The target is the bacterial CRISPR type III-B/RAMP module-associated protein Cmr5.

Target sequence: MKLDFLNGMKDPYLATTEGRGVFLSGVVLGVLAVVQTPPGSSIDAAPIYKQLNFGRMQRRDIRGHISKAAKLIDIYVKNMGRDDASGAKQEAFGGIIKCVNLAEKLKAIAAEAGEMLLTCGERDLGVDGNFVFSVAFLNAEKYFWKLFKKAEEE

Starting minibinder sequence: MKEFLDPSEILKGYTIRSAWFDGPYLNVQIVKDGFKYFLSAKFESIDDEEVEVEITLMGVKFKLTLERDSEDTATLKIKVDDEPEEEIEFEL

The predicted pose of the binder on its target:
Amino acid sequence: MKLDFLNGMKDPYLATTEGRGVFLSGVVLGVLAVVQTPPGSSIDAAPIYKQLNFGRMQRRDIRGHISKAAKLIDIYVKNMGRDDASGAKQEAFGGIIKCVNLAEKLKAIAAEAGEMLLTCGERDLGVDGNFVFSVAFLNAEKYFWKLFKKAEEE
Amino acid sequence: MKEFLDPSEILKGYTIRSAWFDGPYLNVQIVKDGFKYFLSAKFESIDDEEVEVEITLMGVKFKLTLERDSEDTATLKIKVDDEPEEEIEFEL
């Protein structure tokens, strides 16, 4: 899993351990929210999206969401394969369904995020944390590929 | 892949997609060329006809002005540097 692309992002918060943990949390939860979203619906229909309190989440809330989601990753990925008989989700997911070892990669993101957040305080995310989380969550498909993608393998 | 956390690229020329309160916290969904993010700000009171809050992201200042249009509706205005002001009406 590669995090070097975060160095090119011009946000000082993303240089911190907390900021990176928040970002990775957004990516894993965002991918799972896309997996949960019916074809043709917006991401706010996803159960994971409905459980998030954007704007007032605390760091411990994100850790709780990650821990819960990590236990269910295998189920979510398995159900995605069964529910996509038409192929409509494949188009919406930016090729994530074609990802080899998707569940293992999502678990790796969740584990790294959880570890980064263990060293952080129990405070509100604030403006900076909420922004970073939303960027990662709402654009998670794009960032997922940056975490694992090699240009030569495409 | 484009760089997408550059203030000159994502904090200008955006569109306000929606706004809503969750308790005292205003959440604002913003879109720029398919790139999405939230701004969140705490408003201590919205009883006045106009309330202004300032937040800073990536060294850029956002002035959020909430104007009460009626008992049920408000207009959110967001000003960033010299850019044209963006606004949205929403239900409280």

All structures and effects on binding described here come from computed models of the complex, not from measurements.

## Trial 1

Q: In the starting design, which is the first template, D6 forms a salt bridge with target K10, while P7 in helix 1 has no steady target contact. Is D6E/P7I predicted to strengthen or weaken binding?

A: It is predicted to weaken it, so the template stays. I7 reaches target M9, but E6 loses the salt bridge, the binder shifts, and its M1 leaves target K142 and K146. These losses may outweigh the new hydrophobic contact, though neither mutation is tested alone.

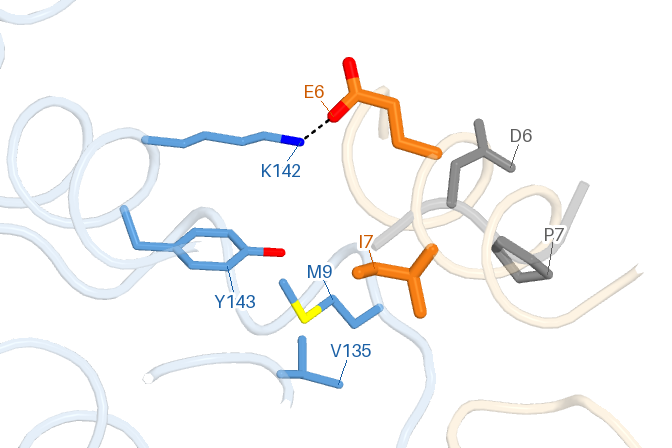
D6E/P7I, with old side chains in gray, new ones in orange, and target M9, V135, K142 and Y143 in blue. In every panel, a dashed line is a polar contact in that particular model; the discussion ignores those that don't recur across predictions.

## Trial 2

Q: Binder loop residue L5 rests against target M9, F131 and V135, and F35 in strand 3 meets target N139. Estimate whether L5F/F35E improves, impairs or maintains binding.

A: It likely impairs binding greatly, and no reliable complex emerges. Crowding at position 5 or a charge replacing the ring at position 35 could be responsible.

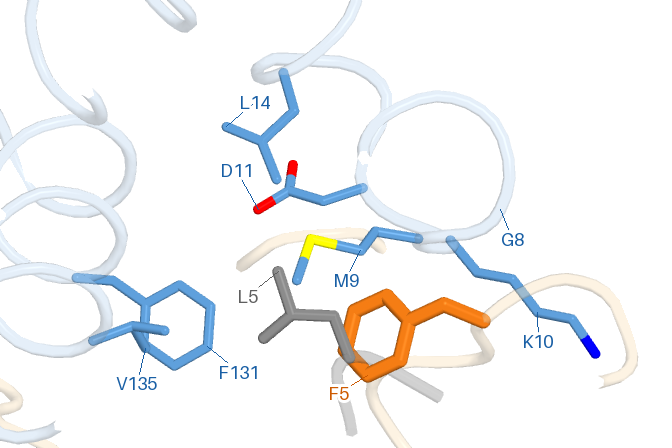
L5F overlaid on the template's pose, near target M9, L14, F131 and V135.

## Trial 3

Q: F38 in binder strand 3 contacts target F54, S134 and L138, with a backbone hydrogen bond to S134. Would you expect F38I to improve or spoil binding?

A: It is expected to improve it, and the variant becomes the template. I38 keeps the same partners, while binder M1 loses target K142 and K146, so the contacts do not explain the gain. A β-branched side chain may suit this strand and its hydrophobic surroundings better.

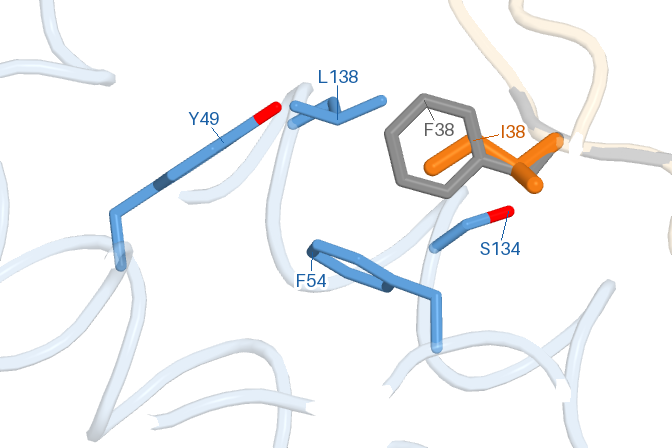
F38I beside target Y49, F54, S134 and L138.

## Trial 4

Q: Neither P7 in binder helix 1 nor S18 in strand 1 touches the target consistently. Does P7L/S18K make the binder less effective in the models?

A: No, it is predicted to be more effective, and both mutations enter the template. L7 lies against target M9 and F131, with a hydrogen bond between its backbone and that of M9. K18 forms a salt bridge with target D44. Binder D22 and G23 gain backbone hydrogen bonds to target R56, while binder L5 releases target F131 and V135. Either the added hydrophobic surface or the charge pair could account for the benefit.

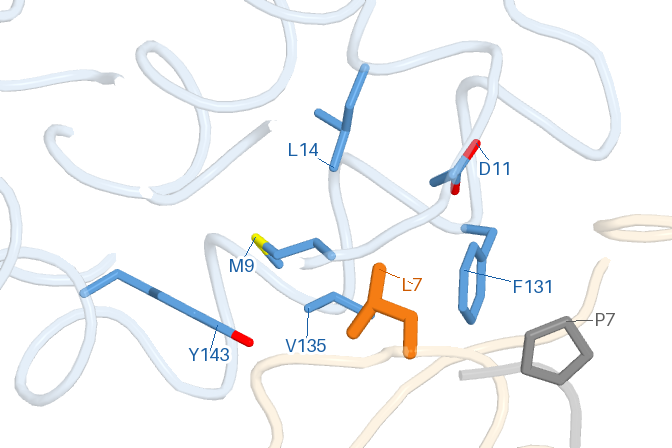
P7L with target M9, L14, F131 and V135, the old binder overlaid on the new pose.

## Trial 5

Q: I10 in binder helix 1 touches target F131, and binder K18 pairs with target D44. Is I10V/K18I predicted to strengthen or weaken binding?

A: It is predicted to strengthen it, and this variant is the new template. V10 still touches target F131, whereas I18 has no steady partner, so the salt bridge appears dispensable. Binder L7 gains target V135, and target K142 trades binder F35 for M1, which also reaches target N139. The smaller valine may let the helix settle more closely, but its effect cannot be separated from that of K18I.

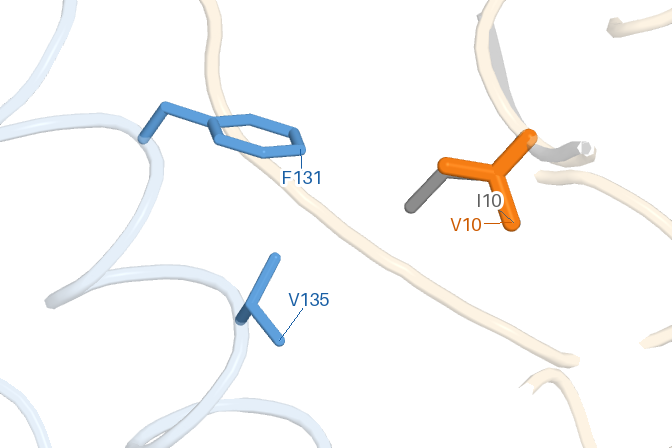
I10V next to target F131 and V135.

## Trial 6

Q: Y37 in binder strand 3 leans on target F131. Estimate whether Y37L improves, impairs or maintains binding.

A: It likely impairs binding severely, so Y37 stays. L37 touches target F131 and V135, and binder F4 gains target K142 and Y143. However, binder M1 loses target N139 and K142, and binder E3 loses its salt bridge to target K146. Leucine may be a poor substitute for a broad aromatic ring against target F131, even though it reaches another neighbor.

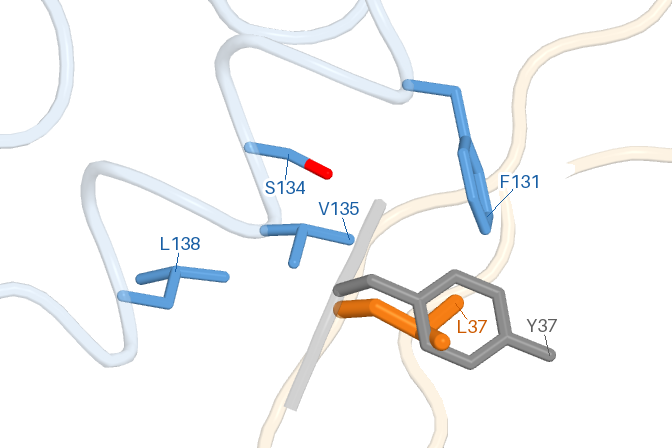
Y37L among target F131, S134, V135 and L138.

## Trial 7

Q: Binder I38 sits against target F54, S134 and L138 and keeps the backbone hydrogen bond to S134. Should we expect I38L to improve or spoil binding?

A: It is expected to spoil it badly, with no dependable binding arrangement. Leucine and isoleucine are the same size, so shape is the likely issue. Isoleucine also outperforms phenylalanine here, which fits a preference for β-branching at this strand position.

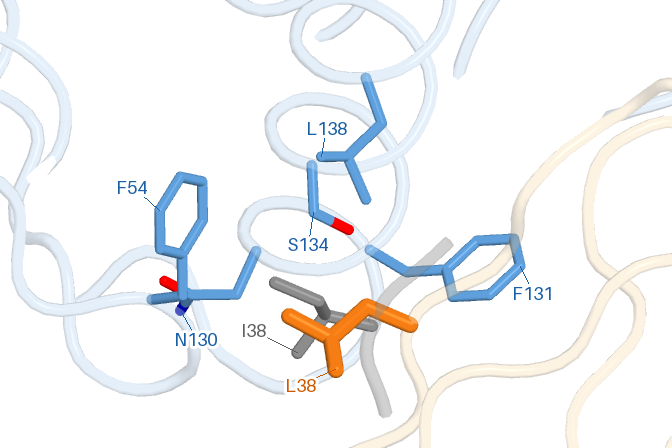
I38L with target F54, N130, F131, S134 and L138.

## Trial 8

Q: Binder Y37 contacts target F131, and L57 in strand 4 contacts target V127 and F131. Does Y37L/L57F render the modelled binder less effective?

A: Yes, predicted binding is far poorer, and the binder's placement becomes uncertain. Y37L is already very damaging alone, so this pair says little about L57F.

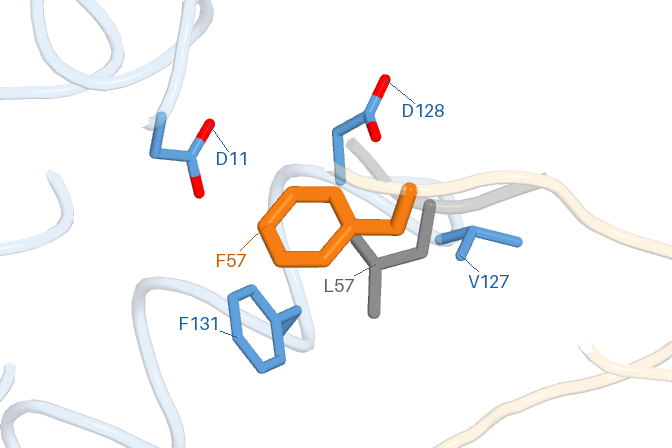
L57F overlaid on the template's pose, near target D11, V127, D128 and F131.

## Trial 9

Q: F35 in binder strand 3 covers target V135 and N139. Is F35S predicted to strengthen or weaken binding?

A: It is predicted to weaken it sharply, leaving no trustworthy model of the contacts. A small, polar serine probably cannot cover this part of the target helix as the ring does.

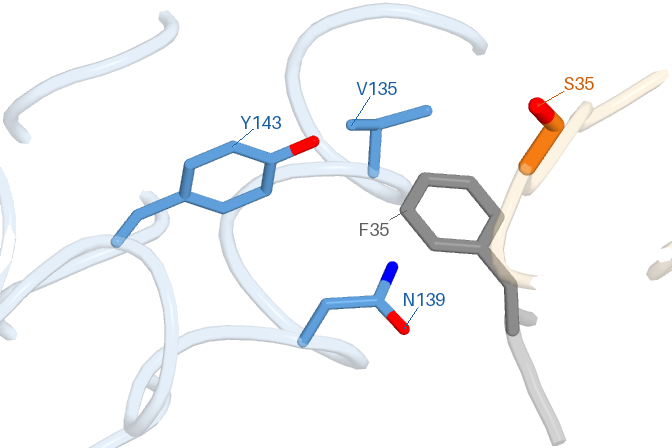
F35S overlaid on the template's pose, beside target V135, N139 and Y143.

## Trial 10

Q: Binder L7 touches target M9, F131 and V135 and shares a backbone hydrogen bond with M9. K36 in binder strand 3 lies along target L138, with a backbone hydrogen bond to target N139. Estimate whether L7I/K36F improves, impairs or maintains binding.

A: It likely impairs binding greatly, and the complex cannot be modelled with confidence. β-branching may fit helix 1 poorly, or a rigid ring may fail to replace the flexible lysine. The pair does not distinguish these possibilities.

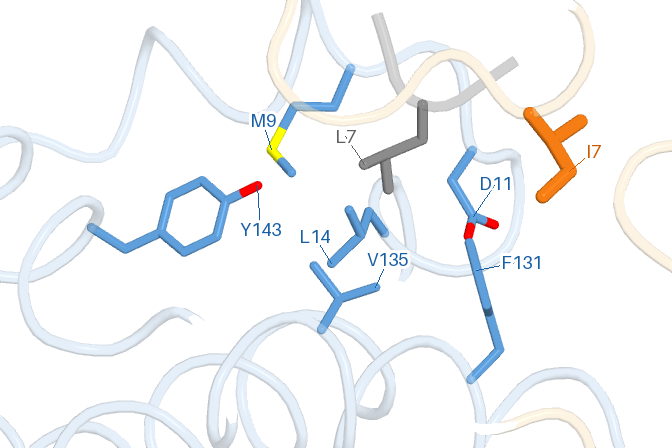
L7I overlaid on the template's pose, near target M9, L14, F131 and V135.

## Trial 11

Q: L39 in binder strand 3 only grazes target N130. Would L39M tend to improve or spoil predicted binding?

A: It spoils it considerably, and no convincing docked structure is predicted. So slight a contact does not explain the loss. Leucine may instead support the binder's own fold, holding neighboring I38 and S40 in place.

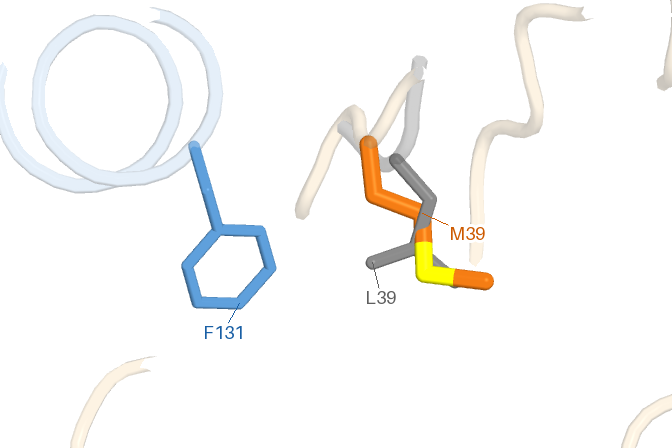
L39M near target F131.

## Trial 12

Q: The template still has F35 against target V135 and N139. Does F35K make the binder less effective in the models?

A: Yes, it is predicted to be much less effective, with no well-defined placement. Lysine is long but lacks a flat hydrophobic face, and its charge may be unwelcome near target K142. Together with F35S, this suggests that the site needs nonpolar bulk.

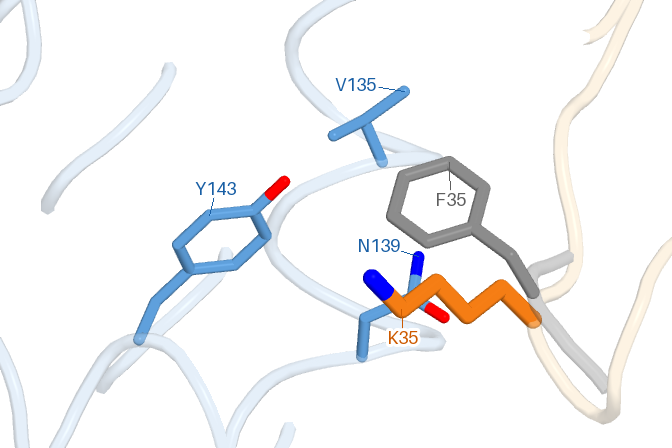
F35K overlaid on the template's pose, beside target V135, N139 and Y143.

## Trial 13

Q: S40 in binder strand 3 touches and hydrogen-bonds to target N130, while binder loop residue M58 contacts target D11 and F131. Is S40Q/M58D predicted to strengthen or weaken binding?

A: It is predicted to weaken it drastically, and the new contacts are too uncertain to describe. Glutamine may be too long to preserve the hydrogen bond, and aspartate would bring a negative charge near target D11 while removing hydrophobic cover. Either could be enough.

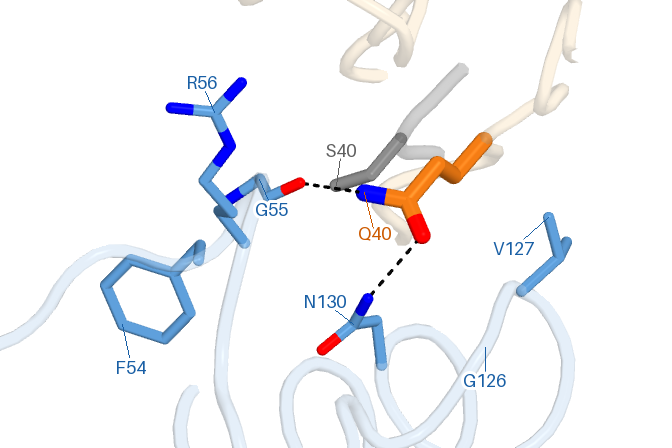
S40Q with target F54, R56, V127 and N130.

## Trial 14

Q: Binder L7 nestles against target M9, F131 and V135, whereas binder loop residue I46 has no lasting target contact. Estimate whether L7I/I46E improves, impairs or maintains binding.

A: It likely impairs binding severely, again without a reliable complex. Every variant with I7 fares worse than its template, which casts suspicion on isoleucine there. Each carries a second mutation, however, and I46E could disturb the binder's fold.

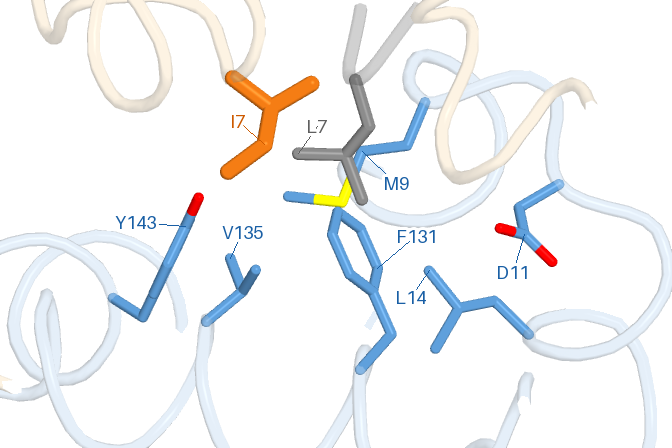
L7I among target M9, L14, F131, V135 and Y143.

## Trial 15

Q: L11 in binder helix 1 and L57 in strand 4 both touch target F131, and L57 also meets target V127. Would you expect L11E/L57F to improve or spoil binding?

A: It is expected to spoil it badly, so the template stays. E11 has no steady contact, and the binder shifts, with F57 now against target D11, L14, F131 and V135. Binder G34 and F35 gain target K142, and binder Y37 gains target V135. Meanwhile, binder M1 loses its contacts and E3 its salt bridge to target K146. A charge beside the hydrophobic patch, a bulkier ring, or both may force a poorer fit.

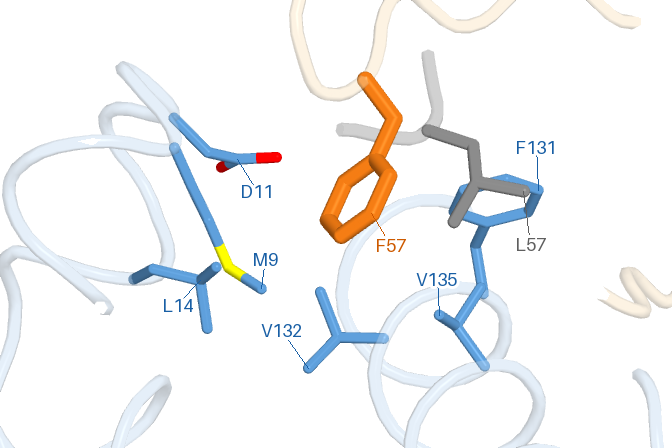
L57F with target D11, L14, F131 and V135, the old binder overlaid on the new pose.

## The best design

The variant from trial 5 ranks highest and is predicted to bind far better than the start, with a confidently modelled interface. Its net mutations are P7L/I10V/S18I/F38I.

Final sequence: MKEFLDLSEVLKGYTIRIAWFDGPYLNVQIVKDGFKYILSAKFESIDDEEVEVEITLMGVKFKLTLERDSEDTATLKIKVDDEPEEEIEFEL

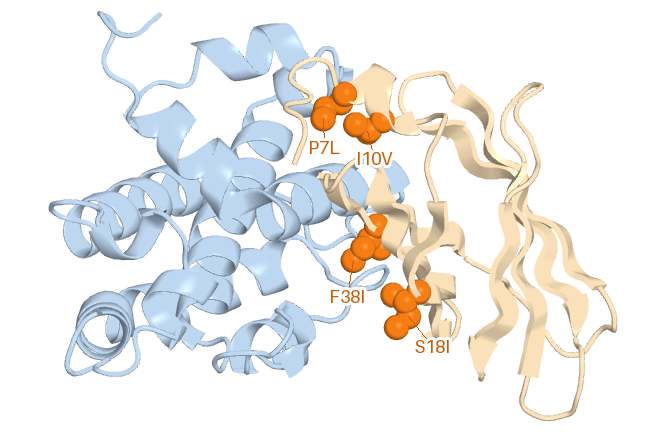
The final complex, with the target in pale blue, the binder in pale orange, and side chains that differ from the start as orange spheres.

## What Cmr5 wants from a binder

The predictions favor hydrophobic cover around target F131, supplied by binder L7, V10, L11, Y37, L57 and M58 and extending to target M9, V127 and V135. The clearest evidence comes from single mutations in binder strand 3. These favor aromatic F35 and Y37, β-branched I38 against target F54 and L138, and leucine at position 39.

Polar contacts border this surface in the best model: binder D22 pairs with target R56, binder E3 pairs with target K146, and binder S40 hydrogen-bonds to target N130. A salt bridge to target D44 seems unnecessary.

The predictions argue against polar or charged residues at binder position 35, leucine at 37 or 38, and methionine at 39. With less certainty, because the mutations come in pairs, they also disfavor isoleucine at 7, acidic residues at 11 or 58, and larger side chains at 5, 36, 40 or 57. Side-chain shape appears to matter here even when a replacement is just as hydrophobic.